The target was a bacterial START domain-containing protein of the coenzyme Q-binding COQ10 type. Its site combined the face of a helix with neighbouring loops, and the binder was an antibody Fv.

Target sequence: MSAIPKVGWYTPATPNRSLPTHNAMPNVKTSVWINAPLDKVYAIARDNRSFPEFMEDVDSLEVTSETETTVVSDWVGRVPAFNLKVRWTQEDVWNHDTNTCTFTQVKGDYDKMVGSWQFTAEDDGTRFDSVLDYEYSVPGLGPLVGKVIYGLVVKNMEGVLGAIKKRAETQA

Starting design: VH: QVQLQESGPGLVKPSQTLSLTCSFSGFSLSTDPVAVGWIRQPSGKGLEWLAHIFWDDEKAYNPSLKSRLTISKDTSKNQVSLKITSVTAADTAVYFCAHMDLLRLAIDYWGQGTLVTVSS VL: DIQMTQSTSSLSASVGDRVTITCRASQSTFASVNWYQQKPGKAVKLLIYYTDKLQSGVPSRFSGSGSGTDYTLTISSLQQEDFATYFCQQSLGYPLTFGQGTKLEIK

Every structure and binding verdict here was predicted from a modelled interface, not measured. Numbering is sequential along each chain. Binder residues are labelled heavy or light, and unlabelled residues belong to the target.

At the start, the heavy chain lay against the helix from L144 to L152, while the light chain mainly met the loops around F82 and L141.

## Step 1: Three light-chain loops

Light S32T/Y50N/L96F was predicted to enhance affinity and was carried forward. The larger light T32 and light F96 turned glancing contacts into packing against F82 and L144, respectively, and light L92 also reached F82. Light N50 lay against P80 and A81, giving up tyrosine's hydrogen bonds to the A81 and F82 backbone. Fuller hydrophobic packing may have outweighed that loss, though no substitution was isolated.

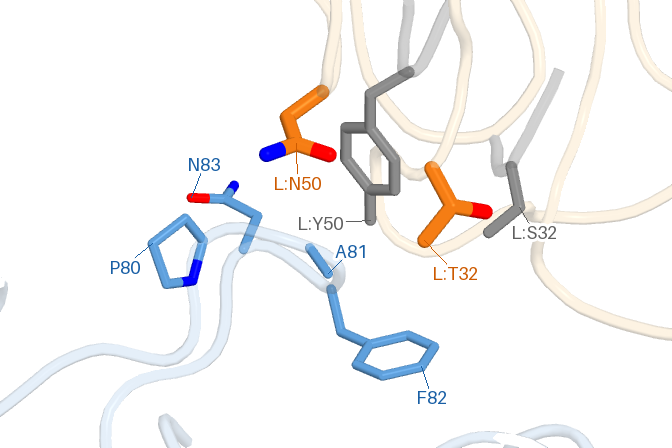
Light Y50N and S32T beside P80, A81 and F82, with old side chains gray, new ones orange and target residues blue. These views use one predicted model apiece and draw its polar contacts as dashes; the discussion ignores those that don't recur across predictions.

## Step 2: Heavy position 105

When heavy L105Y was introduced, the modelled complex was far weaker than the best design so far. Leucine had touched A81, F82, L144 and V148, bridging loop and helix. The variant could not be placed reliably, suggesting that tyrosine was too large or polar for this hydrophobic junction.

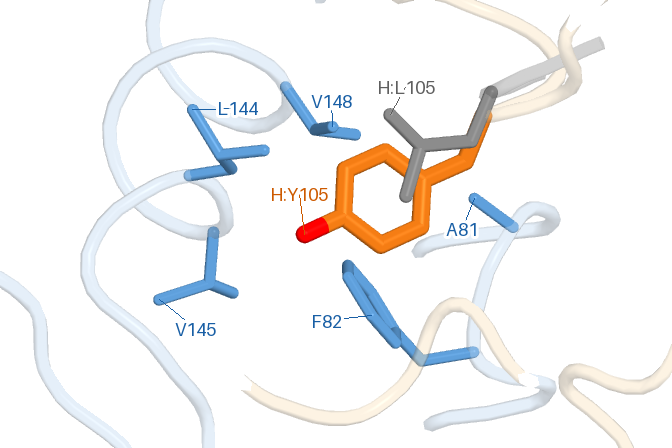
Heavy L105Y among A81, F82, L144 and V148.

## Step 3: Heavy position 56

Heavy D56Q left the antibody a far weaker predicted binder, with no dependable pose. Aspartate had touched L19 and formed a salt bridge with K147. Glutamine is longer and neutral, so loss of the charge pair was a likely cause.

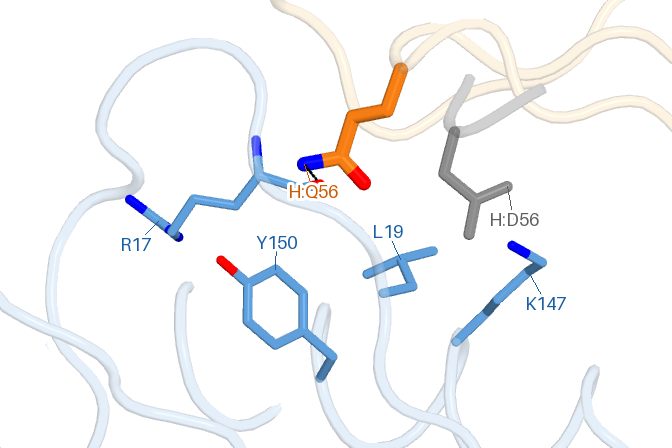
Heavy D56Q near L19 and K147.

## Step 4: Heavy positions 31 and 56

For heavy T31S/D56K, computed binding showed a large loss, and the pose was uncertain. Heavy T31 had made no steady contact, which cast suspicion on the charge reversal: lysine would be expected to repel K147, the former partner of heavy D56.

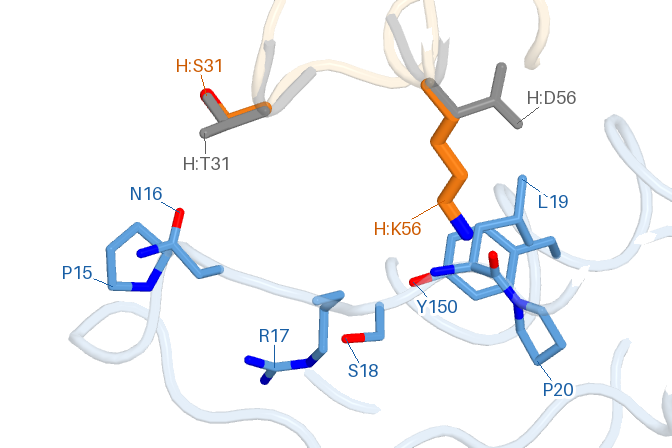
Heavy T31S/D56K, laid onto the earlier pose, near R17, L19 and Y150.

## Step 5: Light position 32

Light T32Y was predicted to reduce affinity. Threonine had fitted against F82, whereas the variant gave no reliable arrangement. There was probably too little room for an aromatic ring beside the loop.

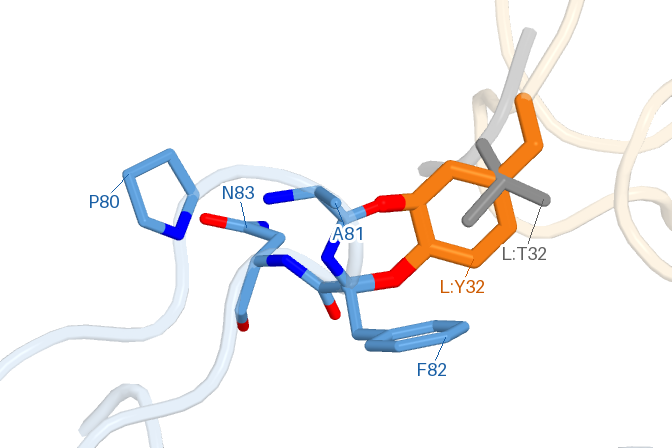
Light T32Y beside A81 and F82.

## Step 6: Light position 30

With light F30N, the modelled complex was about as tight, and the substitution was not kept. Phenylalanine had rested on L141, while asparagine only grazed A81 and F82. The ring's contact apparently contributed little.

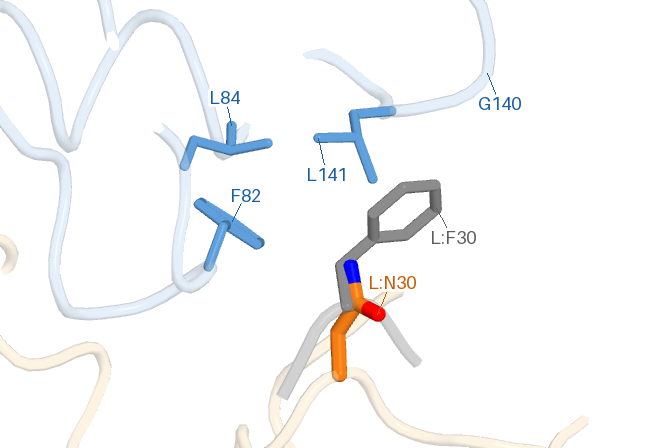
Light F30N near F82 and L141.

## Step 7: Heavy 103 and light 30

Heavy L103F with light F30R made a stronger predicted binder, which became the best design so far. Heavy F103 kept leucine's contacts with G151 and L152 and extended to K155. Light R30 still touched L141, and it also lay against F82 and hydrogen-bonded to its backbone. The pose shifted, bringing heavy L102 onto V148 while parting heavy F54 from L144 and light N50 from A81. Either substitution, or both, could have supplied the gain.

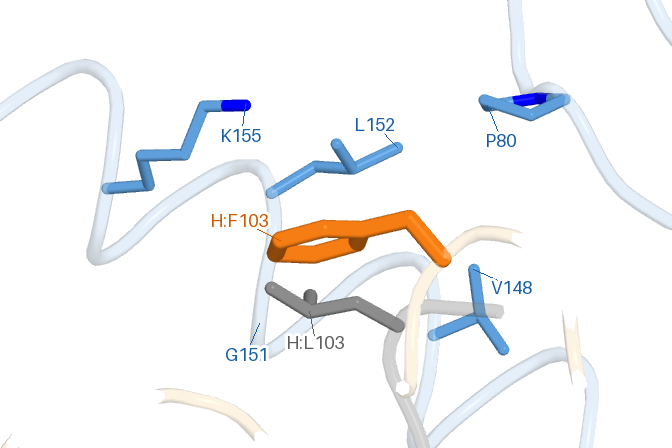
Heavy L103F beside G151, L152 and K155.

## Step 8: Heavy positions 56 and 103

Computed binding for heavy D56G/F103H fell far below the best design so far, leaving no trustworthy pose. Glycine removed a carboxylate paired with K147, and histidine offered a more polar ring where phenylalanine had covered G151, L152 and K155. Both plausibly hurt.

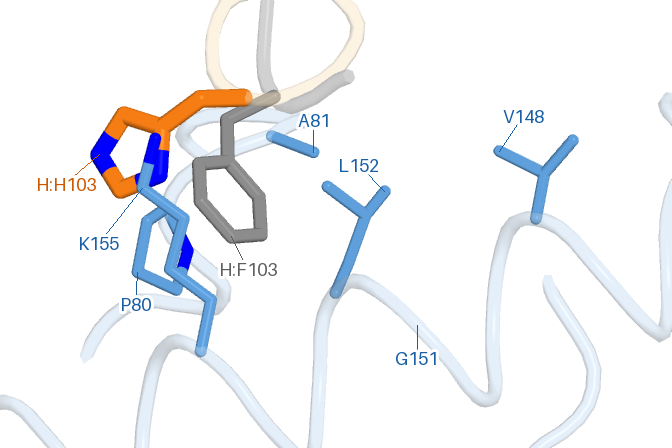
Heavy F103H near G151, L152 and K155.

## Step 9: Heavy 54, light 32 and 96

Heavy F54I with light T32S/F96W was predicted to reduce affinity sharply. Heavy I54 still met K147 and light W96 still met L144, while light S32 traded packing against A81 and F82 for a hydrogen bond to the A81 backbone. In the shifted pose, light Y94 reached P143, but heavy W55 left K147 and heavy L102 left V148. A poorer fit along the helix may have been responsible.

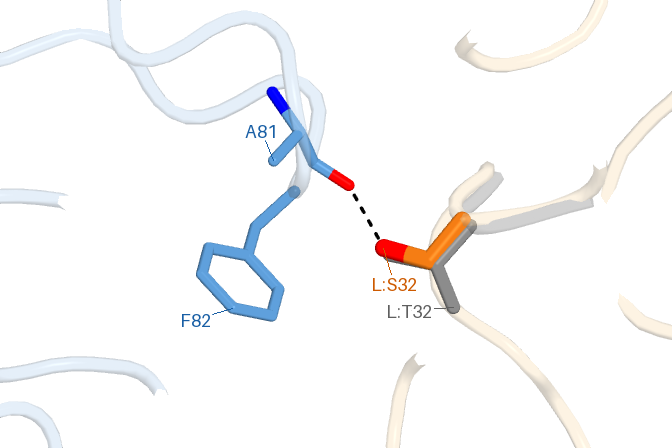
Light T32S beside A81 and F82, with the old binder laid onto the new pose.

## Step 10: Heavy 103 and 105, light 96

When heavy F103L/L105F and light F96L were introduced, the modelled complex was far weaker and its geometry uncertain. Two reversions withdrew rings from the G151 patch and L144. The remaining substitution put a ring at heavy 105, between F82 and V148, where it may have caused crowding, as suspected for tyrosine.

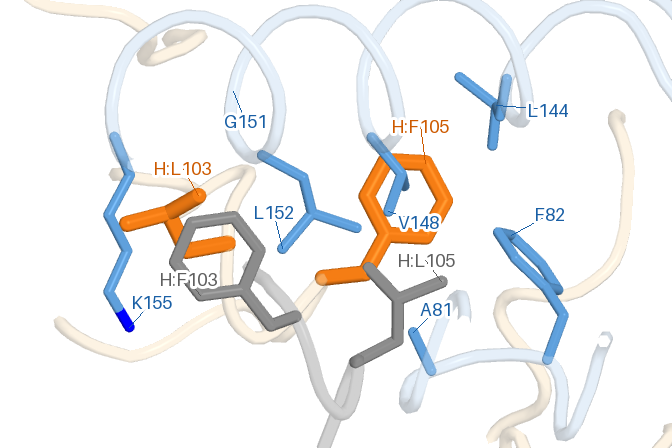
Heavy F103L/L105F near F82, V148, G151 and L152.

## Step 11: Heavy 54, light 50 and 94

Heavy F54D with light N50I/Y94I left a far weaker predicted binder that could not be positioned with confidence. Heavy F54 had rested against K147, light Y94 had covered L144, and light N50 had hydrogen-bonded to the P80 backbone. The effects of losing two rings and an amide could not be separated, but another acid near K147 did not compensate.

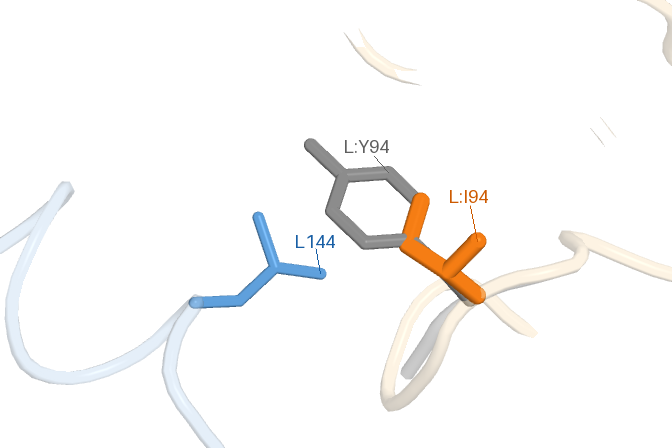
Light Y94I, laid onto the earlier pose, beside L144.

## Step 12: Light position 92

For light L92S, the result was a loss of computed binding. Leucine had spanned F82 and L141, whereas serine only brushed F82. The pose moved, with heavy P33 meeting Y150 and G151 and heavy L102 leaving V148. A small polar side chain seemed unable to cover both hydrophobic loop residues.

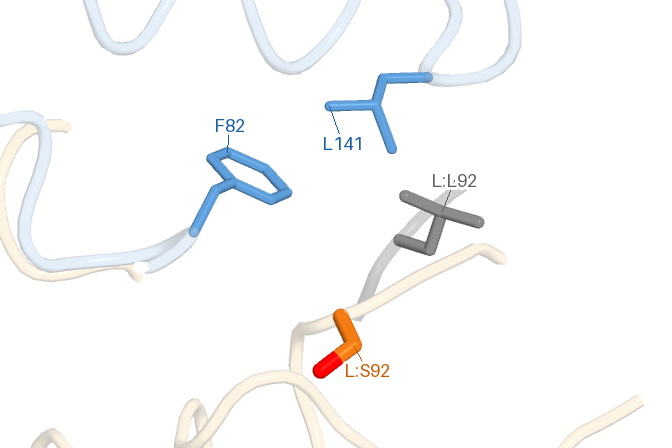
Light L92S beside F82 and L141.

## Step 13: Light position 50

Light N50W was predicted to lower affinity. Tryptophan lay against P80 and A81 but gave up the hydrogen bond to the P80 backbone. Its bulk may have driven the accompanying shift, which separated heavy L102 from V148 and heavy F103 from G151.

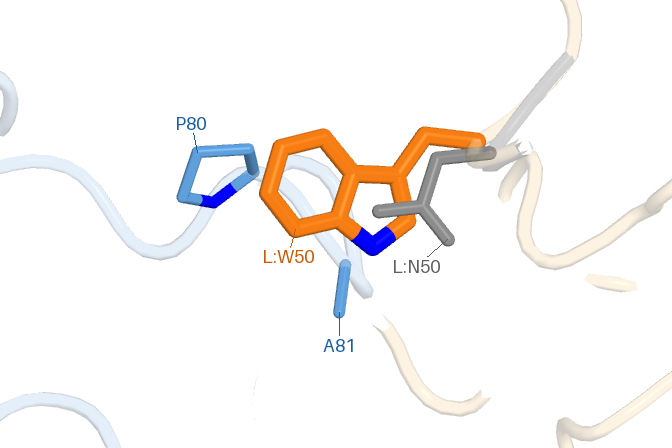
Light N50W beside P80 and A81, with the old binder laid onto the new pose.

## Step 14: Heavy positions 103 to 105

With heavy F103I/R104Y/L105Q, the modelled complex was weaker. Heavy I103 kept G151 and L152 but missed K155, and heavy Y104 met P80 where arginine had skimmed A81. Heavy Q105 touched L144 and V148 but not A81 or F82. As the pose shifted, heavy L102 left V148 and light R30 left L141. Together, these changes probably thinned the hydrophobic cover.

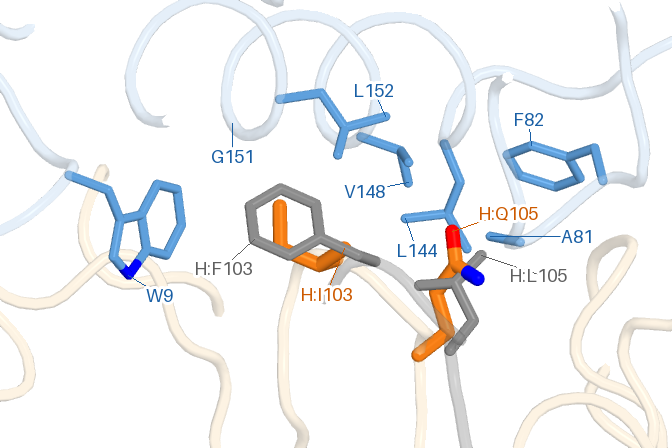
Heavy F103I and L105Q near F82, L144, V148 and L152.

## Step 15: Heavy position 33

Heavy P33F made the antibody a stronger predicted binder and was carried forward. Proline had held no steady contact in the preceding design, whereas phenylalanine reached G151 and V154. Glycine leaves an open patch on a helix, which a flat ring can cover. This apparently outweighed a shift that cost light R30 its packing against F82.

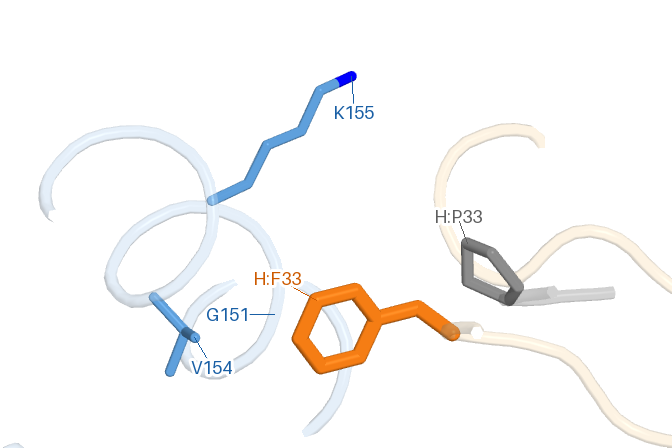
Heavy P33F beside G151, V154 and K155.

## Step 16: Heavy positions 59, 102 and 103

Computed binding for heavy K59H/L102Y/F103R showed a loss against the best design so far. Heavy position 59 made no steady contact in either form. Heavy Y102 kept V148 but exchanged K147 for G151 and L152. Heavy R103 kept L152 but left G151 and K155, instead touching P80, forming salt bridges with target E56 and D57, and making a backbone hydrogen bond with A81. The shifted pose also brought heavy F33 onto K155 and light R30 onto F82. These plentiful contacts did not explain the loss.

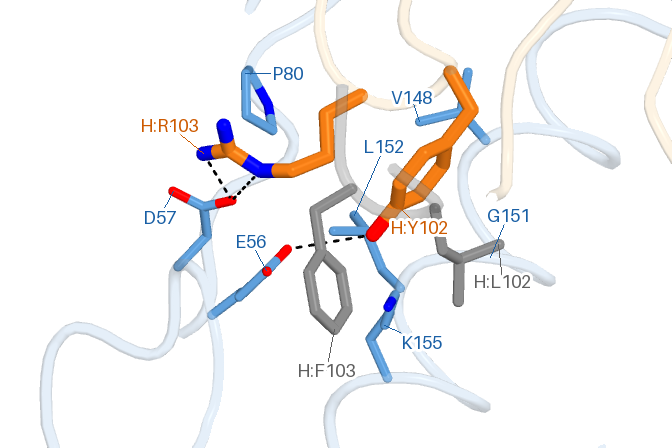
Heavy L102Y/F103R near target E56, D57, V148 and L152.

## Step 17: Heavy 60 and light 31

Heavy A60V with light A31M was predicted to be roughly neutral for affinity and was not kept. Neither residue at heavy 60 engaged the target steadily. Light M31 settled against N83, which alanine had only grazed, and light T32 gained A81. These additions seemed to be worth little.

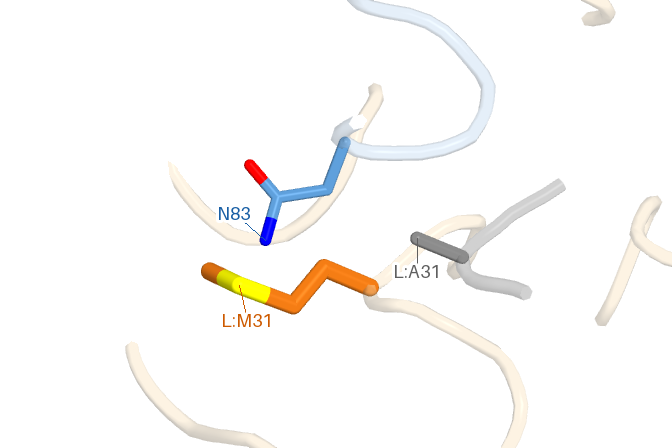
Light A31M beside N83.

## The resulting design

The best design overall carried heavy P33F/L103F and light F30R/S32T/Y50N/L96F. It was predicted to bind far better than the start, with a confidently modelled interface.

Final sequence: VH: QVQLQESGPGLVKPSQTLSLTCSFSGFSLSTDFVAVGWIRQPSGKGLEWLAHIFWDDEKAYNPSLKSRLTISKDTSKNQVSLKITSVTAADTAVYFCAHMDLFRLAIDYWGQGTLVTVSS VL: DIQMTQSTSSLSASVGDRVTITCRASQSTRATVNWYQQKPGKAVKLLIYNTDKLQSGVPSRFSGSGSGTDYTLTISSLQQEDFATYFCQQSLGYPFTFGQGTKLEIK

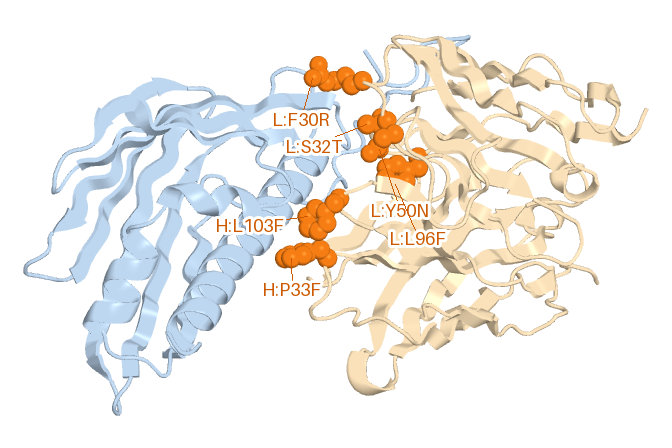
The final complex, with the target pale blue, the binder pale orange and side chains differing from the start as orange spheres.

Along the helix, the predictions favored aromatic cover around a charged anchor. Heavy D56 and heavy E58 paired with K147, flanked by heavy F54 and heavy W55. Phenylalanines at heavy 33 and 103 covered the G151 patch, although only the former was tested alone. Light Y94 and light F96 covered L144, and heavy L102 met V148.

Toward the loops, the predictions favored moderate size: leucine at heavy 105 to bridge loop and helix, leucine at light 92 for F82 and L141, and threonine at light 32. Light 50 did better with asparagine than tryptophan, while light 30 tolerated varied chemistry. They argued against removing the acid at heavy 56, placing rings at heavy 105 or light 32, and making light 92 small and polar.